# Side-chain substitutions in a minibinder against an ArsR-type protein

The target is an HTH arsR-type domain-containing protein, named for its helix-turn-helix fold. The site considered here comprises helical segments near its amino terminus, a later helix and the adjoining loops.

Target sequence: MMNAKTVVASLAALAQESRLAIYRQLVEAGPTGLSVGEIGAPLKVSPATLSFHLKALSHAGLVQSRQDGRYLYYSANFERMNGLLGYLTENCCAADGVDCAPSGCGPLRTTKRPAKEQR

Starting binder, 88 residues: MRRFESLEEVVRALEERLRARVEAAGGAGNSSTARFILFLLRAILRADGDPELRIAAAKVARILARQFDPPFYEETDDLFEVLFRRVQ

Here is the predicted structure of the unmutated complex.
């Protein structure tokens, strides 16, 4: 389980629109990741800003890079992502009105109302 | 008159709006984003009084709301402002 300081650092790194978009792209791409060029193509940021964001995500442990020939690839750190989700969902099953996602807690038992059968 | 006196009240209001949105969408592709926003909102309540955690979670929740459903965000920007005041 991640400690609170690591969770705060992870959320702080994601609390910027471009960084969150980058992270979601990399999660979608899977373990192979994307080259820096591929990451930058849909974004409206300068190459320097992109580099800054990738460094911030890497410093928080949310992504990692690898050199593959001439290309630098980034990929999401899925272990860190799962740790973050585990921290955020801890004890959600102990609370009323549990609509937790991901579905690591018990079933969502309230998809059907206890119908107002009375009139 | 504004009646969101506590962190719990504003979080509950946001949760209700998000739940209504998820139900209206019938579980469309953005429902996992909406559920993650719900997690962040509940984490704010369940935090052990850590304002850094609460502030970071609130920021991510607002960004996801904006990306997920701009009309929902427009309807709830007032609630997000109250949320930010309460997570201090």
């Amino acid at each position: 389980m991640m400690n609170a300081k690591t969770v705060v650092a992870s959320l702080a790194a994601l609390a910027q629109e471009s960084r969150l978009a980058i992270y979601r792209q990399l999660v979608e791409a899977g373990p192979t990741g994307l080259s820096v060029g591929e990451i930058g193509a849909p974004l409206k940021v300068s190459p320097a800003t992109l580099s800054f964001h990738l460094k911030a995500l890497s410093h928080a442990g949310l992504v990692q890079s690898r050199q593959d020939g001439r290309y630098l690839y980034y990929s999401a750190n899925f272990e860190r992502m799962n740790g973050l989700l585990g921290y955020l969902t801890e004890n959600c099953c102990a609370a009323d009105g549990v609509d937790c996602a991901p579905s690591g807690c018990g079933p969502l038992r309230t998809t059907k109302r206890p119908a107002k059968e009375q009139r | 008159m504004r009646r969101f006196e506590s962190l719990e009240e504003v979080v509950r209001a946001l949760e209700e709006r998000l739940r209504a949105r998820v139900e209206a969408a019938g579980g469309a592709g953005n429902s996992s984003t909406a559920r993650f926003i719900l997690f962040l909102l509940r984490a704010i309540l369940r935090a052990d009084g850590d304002p850094e955690l609460r502030i970071a979670a609130a920021k991510v929740a607002r960004i996801l709301a904006r990306q997920f459903d701009p009309p929902f965000y427009e309807e709830t920007d007032d609630l997000f402002e109250v949320l930010f005041r309460r997570v201090q």

Every structure and outcome here is a computed prediction, with no laboratory measurement behind it. The binder initially meets the target through its helices 2 and 3. Each step modifies the baseline, meaning the best design so far, and only improvements are carried forward.

## 1. Position 57

The first substitution is alanine 57 to methionine, in binder helix 3, where the alanine grazes target Leu11. The predicted effect is a looser hold on the target. The variant has no reliable placement, possibly because a long side chain lacks room here.

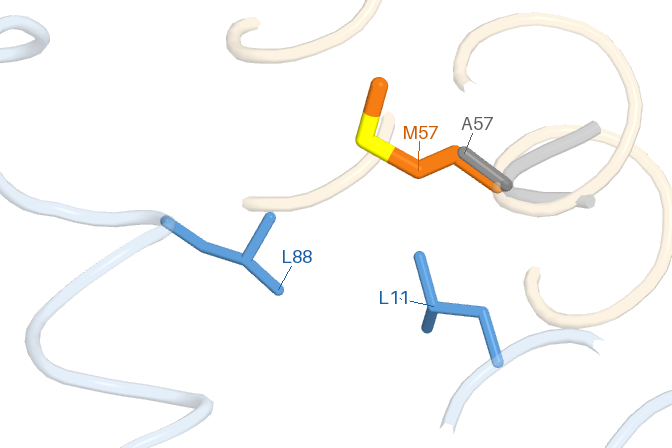
Alanine 57 to methionine, with the old side chain gray, the new one orange, and target Leu11 and Leu88 blue. These views use one predicted model apiece and draw its polar contacts as dashes; a bond that most other predictions lack is treated as absent in the text.

## 2. Position 40

Leucine 40 to valine shortens a helix 2 residue resting against target Leu11 and Leu88. Of the two designs, the baseline is the better predicted binder. The new contacts are uncertain, but valine may be too short to span both leucines.

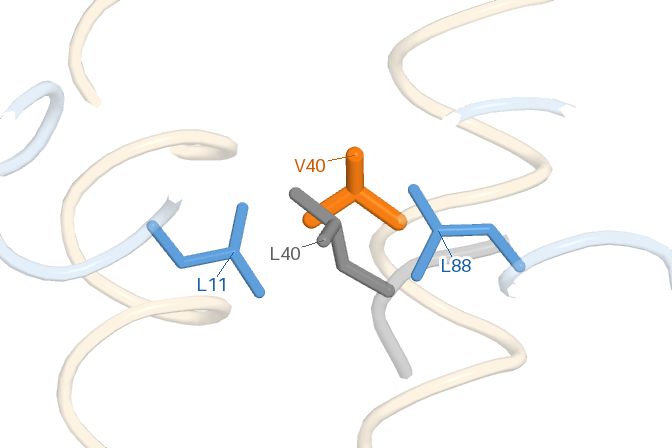
Leucine 40 to valine, beside target Leu11 and Leu88.

## 3. Position 68

Phenylalanine 68 to tyrosine adds a hydroxyl to a helix 3 ring with no persistent target contact. The modelled interaction is strengthened, and the substitution is kept. The binder shifts and its tyrosine lies against target Arg24, whose charged group may prefer the more polar ring.

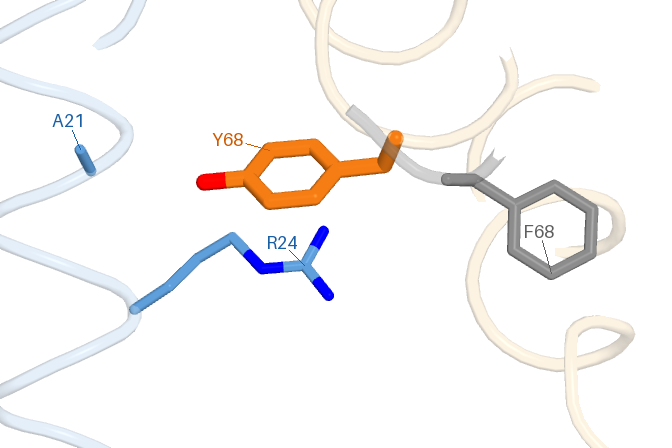
Phenylalanine 68 to tyrosine, with target Ala21 and Arg24.

## 4. Position 67

Glutamine 67 to glutamate puts a charge on a helix 3 residue touching target Glu17. With it in place, the target is predicted to be engaged worse than by the baseline. No dependable arrangement emerges, and repulsion between the two carboxylates is a plausible cause.

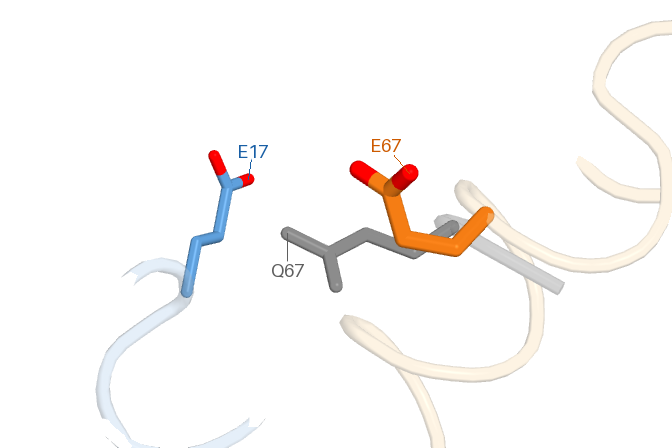
Glutamine 67 to glutamate, with target Glu17.

## 5. Position 35

Arginine 35 to tyrosine replaces a helix 2 residue that brushes target Gly106 and Pro107. The variant shows a loss in predicted affinity. Its placement is unresolved, and such marginal original contacts do not explain the result.

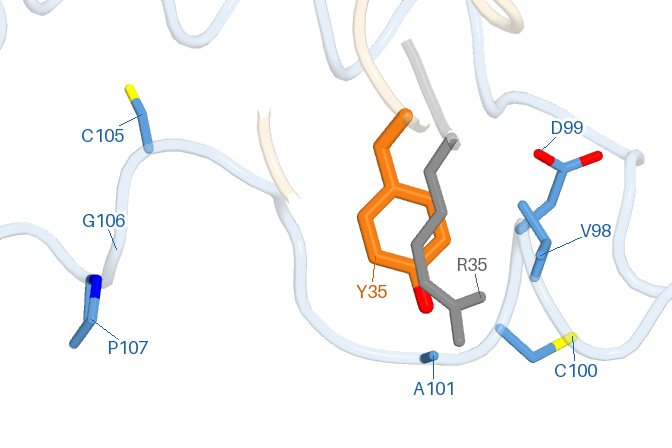
Arginine 35 to tyrosine, with target Cys100, Gly106 and Pro107.

## 6. Position 56

Alanine 56 to glutamine lengthens a helix 3 side chain lying against target Leu11. Applied to the baseline, it is predicted to favor binding strongly and is carried forward. Glutamine keeps that contact and reaches target Ala12, suggesting that its extra length covers more of the target helix.

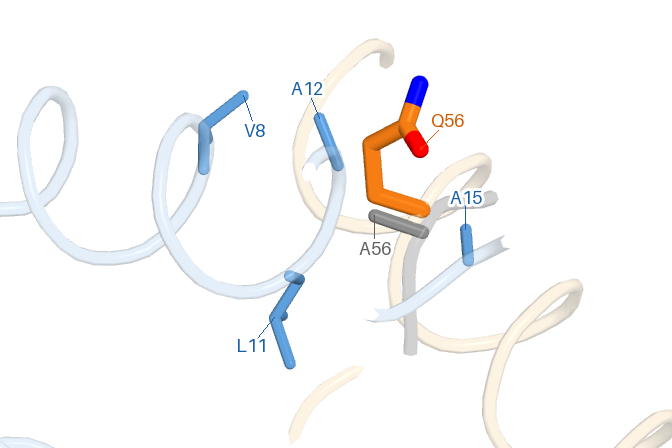
Alanine 56 to glutamine, with target Val8, Leu11, Ala12 and Ala15.

## 7. Position 63

Isoleucine 63 to tryptophan enlarges a helix 3 residue nestled among target Ala15, Gln16, Glu17 and Leu20. The computed hold becomes far looser. The binder cannot be placed with confidence, probably because the indole ring is too bulky for this space.

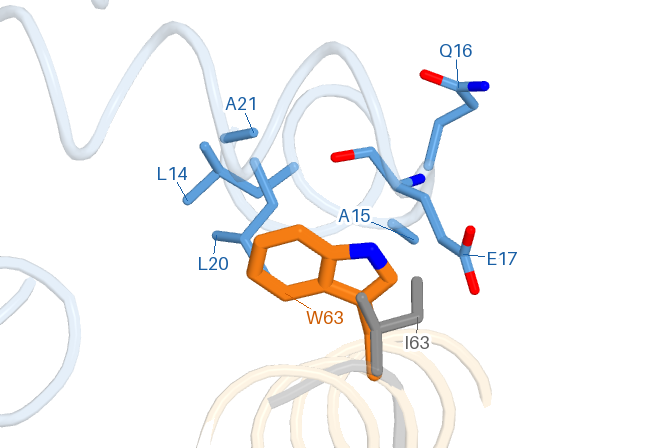
Isoleucine 63 to tryptophan, with target Ala15, Gln16, Glu17 and Leu20.

## 8. Position 57

Alanine 57 to arginine again alters the helix 3 residue that lightly touches target Leu11. Between baseline and variant, the baseline is by far the better predicted binder. Arginine's contacts are undetermined; together with the methionine result, the loss suggests limited room, perhaps compounded by burying a charge.

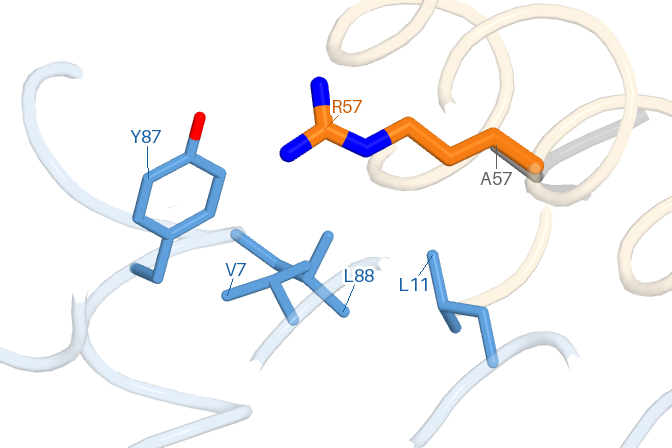
Alanine 57 to arginine, with target Val7, Leu11, Tyr87 and Leu88.

## 9. Positions 32, 40, 46 and 53

This step combines serine 32 to leucine, leucine 40 to lysine and arginine 46 to glycine in helix 2 with leucine 53 to histidine in helix 3. In the binder, Ser32 has no regular partner, Leu40 meets target Leu11 and Leu88, Arg46 hydrogen-bonds to the latter's backbone, and Leu53 touches target Val8.

The modelled interaction is greatly weakened, with no trustworthy arrangement. Lysine among leucines and glycine within a helix are both plausible liabilities, but their effects cannot be separated.

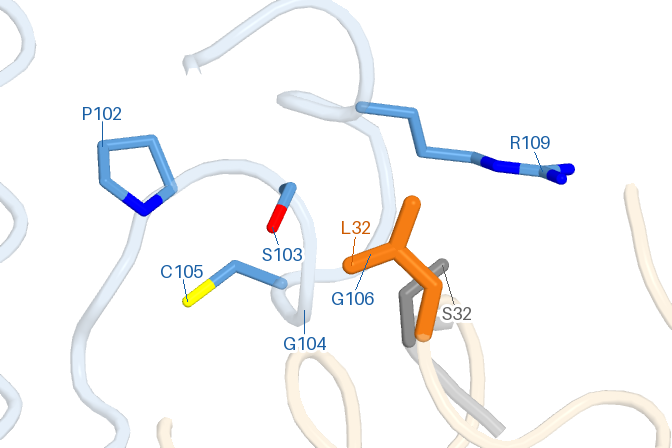
Serine 32 to leucine, with target Pro102 through Gly106 and Arg109.

## 10. Position 43

Alanine 43 to glutamate alters a helix 2 residue just touching target Leu88. The variant is expected to engage the target far worse than the baseline does. Its contacts are unresolved, but a larger, charged group probably fits poorly against that hydrophobic surface.

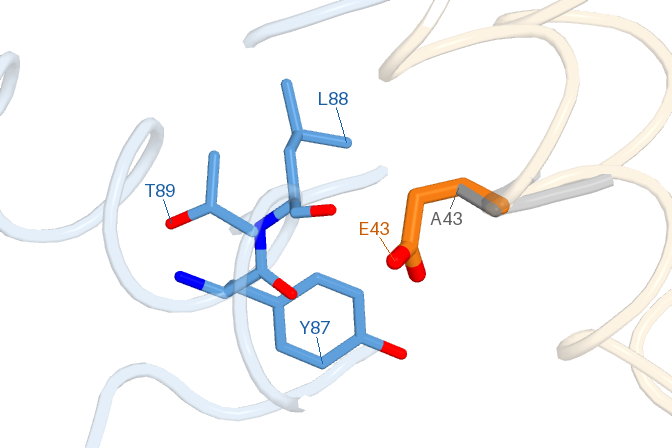
Alanine 43 to glutamate, with target Tyr87, Leu88 and Thr89.

## 11. Position 33

Threonine 33 to aspartate changes a helix 2 residue that now only skims target Arg24. The result is a gain in predicted affinity, and the variant becomes the baseline.

Aspartate forms a salt bridge with that arginine, a likely source of the gain. The binder also shifts: its Leu64 meets target Arg24 as its Tyr68 loses that contact, and its Gln67 settles against target Leu20 and Ala21.

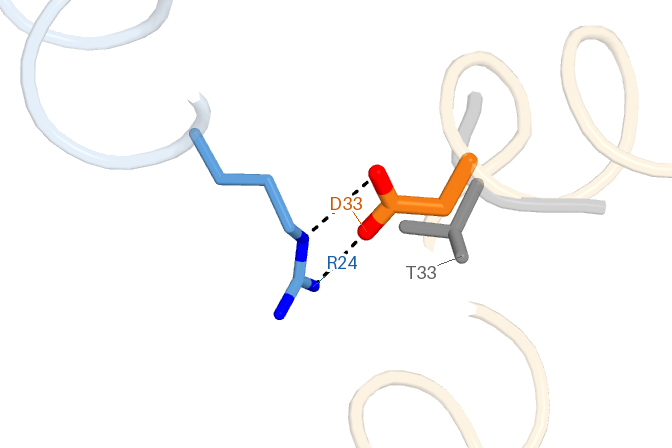
Threonine 33 to aspartate, with target Arg24.

## 12. Positions 33, 36, 63 and 69

Aspartate 33 to threonine accompanies phenylalanine 36 to glutamine, isoleucine 63 to leucine and aspartate 69 to methionine. In binder helix 2, Asp33 pairs with target Arg24 and Phe36 covers target Leu84, Leu85 and Leu88. Binder Ile63 meets target Ala15 through Glu17 and Leu20, while Asp69, in a binder loop, has no steady partner.

The combination is predicted to be roughly binding-neutral and is not kept. Binder Thr33 hydrogen-bonds to target Arg24, Gln36 grazes it, Leu63 loses target Leu20, and Met69 stays free. Binder Gln67 trades its previous contacts for packing against target Glu17. New contacts from binder Arg46 to the target's Tyr87 backbone and from binder Tyr68 to target Arg24 may offset the losses.

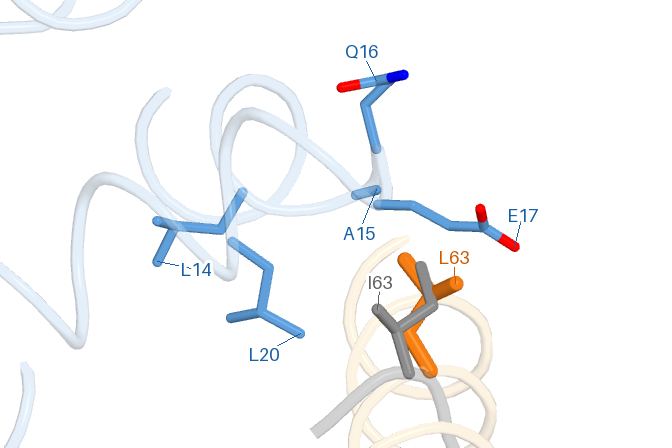
Isoleucine 63 to leucine, with target Leu14 through Glu17 and Leu20.

## 13. Positions 35, 39, 42 and 46

Helix 2 receives arginine 35 to glutamate, phenylalanine 39 to tyrosine, arginine 42 to phenylalanine and arginine 46 to leucine. Binder Arg35 now lacks a stable contact, Phe39 touches target Thr89, Arg42 forms a salt bridge with target Asp96, and Arg46 rests on target Asn91.

The predicted hold is much looser, and the new contacts cannot be assigned. Removing three positive charges, including the partner of target Asp96, may be responsible, though no substitution is isolated.

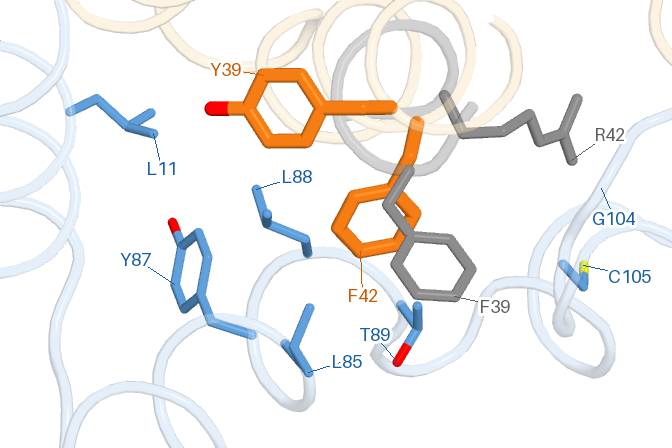
Phenylalanine 39 to tyrosine and arginine 42 to phenylalanine, with target Leu85, Tyr87, Leu88 and Thr89.

## 14. Positions 23, 31, 36 and 46

Glutamate 23 to aspartate in helix 1 joins serine 31 to aspartate, phenylalanine 36 to leucine and arginine 46 to asparagine in helix 2. Only the last two start with steady contacts, Phe36 with target Leu84, Leu85 and Leu88, and Arg46 with target Asn91.

Of the two designs, the baseline is expected to bind better. Binder Asn46 retains target Asn91 and hydrogen-bonds to its backbone, but Leu36 merely brushes target Leu85, Asp31 grazes target Leu108, and Asp23 remains unengaged. Binder Arg66 and Gln67 lose their bonds to target Glu17, and Gln67 leaves target Leu20. These combined losses probably outweigh the new bond.

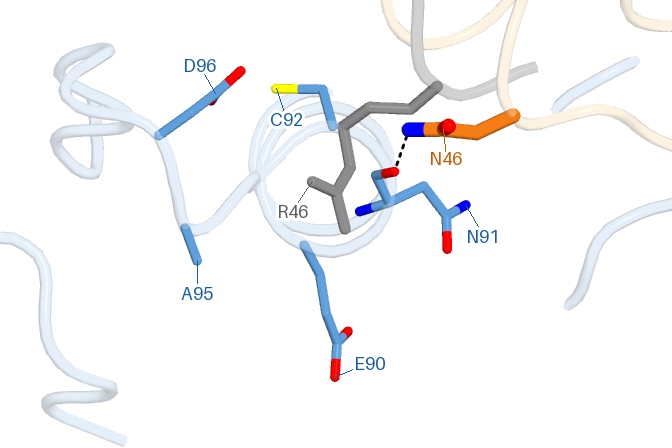
Arginine 46 to asparagine, with target Asn91, Cys92 and Asp96.

## 15. Positions 15, 39, 56 and 66

The substitutions are glutamate 15 to alanine, phenylalanine 39 to isoleucine, glutamine 56 to glutamate and arginine 66 to lysine. Binder Glu15, in helix 1, has no lasting contact, and Phe39 touches target Thr89. In binder helix 3, Gln56 meets target Leu11 and Ala12, and Arg66 pairs with target Glu17.

The computed interaction is strengthened, and all four are kept. Binder Ile39 adds target Leu88, Glu56 and Lys66 preserve their predecessors' contacts, and the new alanine stays free. Better hydrophobic packing may contribute, but the gain belongs to the set.

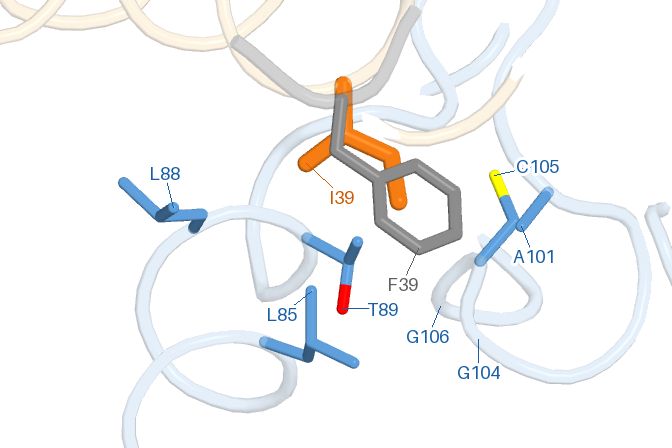
Phenylalanine 39 to isoleucine, with target Leu85, Leu88 and Thr89.

## 16. Position 63

Isoleucine 63 to leucine now comes alone, at the position touching target Ala15, Gln16, Glu17 and Leu20. The target is predicted to be engaged about as well as by the baseline, which stands. Leucine keeps all but the Leu20 contact, suggesting that this one is dispensable here.

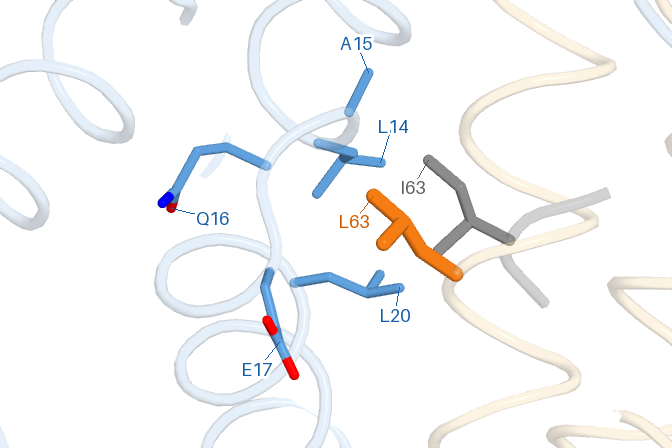
Isoleucine 63 to leucine, with target Ala15, Gln16, Glu17 and Leu20.

## 17. Positions 38, 42, 57 and 63

Leucine 38 to histidine and arginine 42 to isoleucine in helix 2 accompany alanine 57 to arginine and isoleucine 63 to valine in helix 3. Binder Leu38 has no consistent partner, Ala57 grazes target Leu11, and Ile63 sits as before. Binder Arg42 pairs with target Asp96, hydrogen-bonds to the backbones of target Cys92 and Val98, and lies against both and Cys100.

The variant shows a large loss in predicted affinity and has no reliable placement. Arginine at 57 was very damaging alone and could suffice, although losing the Arg42 network may contribute.

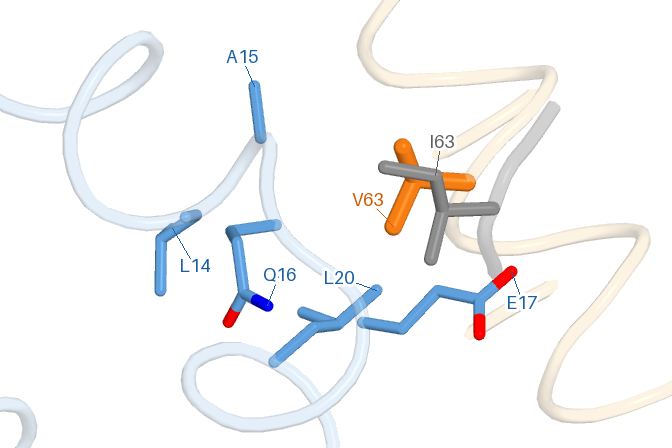
Isoleucine 63 to valine, with target Leu14 through Glu17 and Leu20.

## 18. Positions 12, 15, 45 and 60

This step combines arginine 12 to lysine and alanine 15 to leucine in helix 1, leucine 45 to asparagine in helix 2, and valine 60 to tyrosine in helix 3. Binder Arg12 skims target Asp96 and Val98, binder Ala15 and Leu45 lack steady contacts, and Val60 sits among target Leu11, Leu14, Ala15 and Leu20.

Applied to the baseline, the set is predicted to disfavor binding strongly, leaving the arrangement uncertain. Tyrosine may crowd the interface, or asparagine may destabilize its helix.

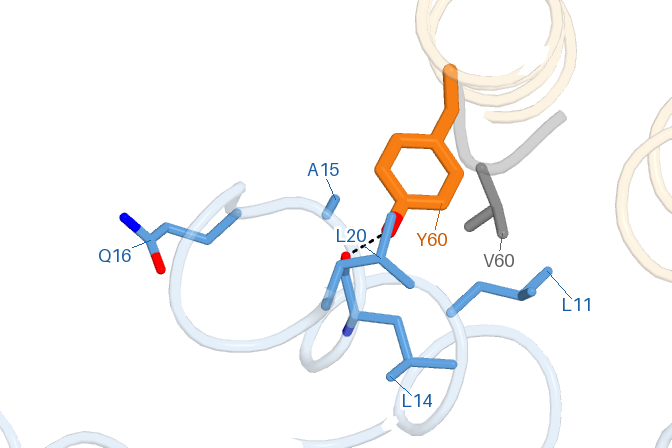
Valine 60 to tyrosine, with target Leu11, Leu14, Ala15 and Leu20.

## What the predictions favor

The best design is that of step 15, predicted to bind far better than the start. It differs by carrying Ala15, Asp33, Ile39, Glu56, Lys66 and Tyr68.

Final binder: MRRFESLEEVVRALAERLRARVEAAGGAGNSSDARFILILLRAILRADGDPELRIEAAKVARILAKQYDPPFYEETDDLFEVLFRRVQ

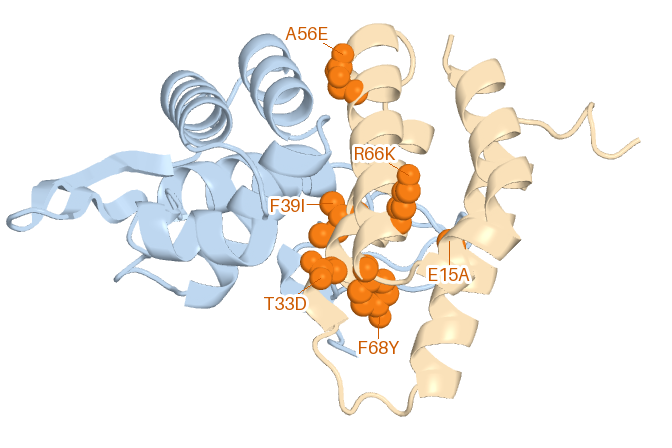
The final complex, with the target pale blue, the binder pale orange and side chains that differ from the start as orange spheres.

The predictions favor a closely fitted hydrophobic center. Binder Ile39 and Ala43 meet target Leu88, Leu53 covers target Val8, and Val60 lies among target Leu11, Leu14, Ala15 and Leu20. Position 40 prefers leucine to valine, and 63 accepts isoleucine or leucine. Position 56 benefits from reaching target Ala12, with glutamine favored alone and glutamate retained in combination. Binder Phe36 covers target Leu85, although one combination replaces it without net cost.

Around this center, the favored design offers complementary polar groups: aspartate at 33 for target Arg24, a positive residue at 66 and neutral glutamine at 67 for target Glu17, and arginines at 42 and 46 for the target loop from Asn91 to Cys100, though neither arginine is tested alone. Tyrosine at 68 helps when introduced, but its contact does not persist.

The predictions argue against long side chains at 57, tryptophan at 63, glutamate at 43 or 67, and tyrosine at 35. Lysine at 40 and tyrosine at 60 are also suspect, on the weaker evidence of combined substitutions.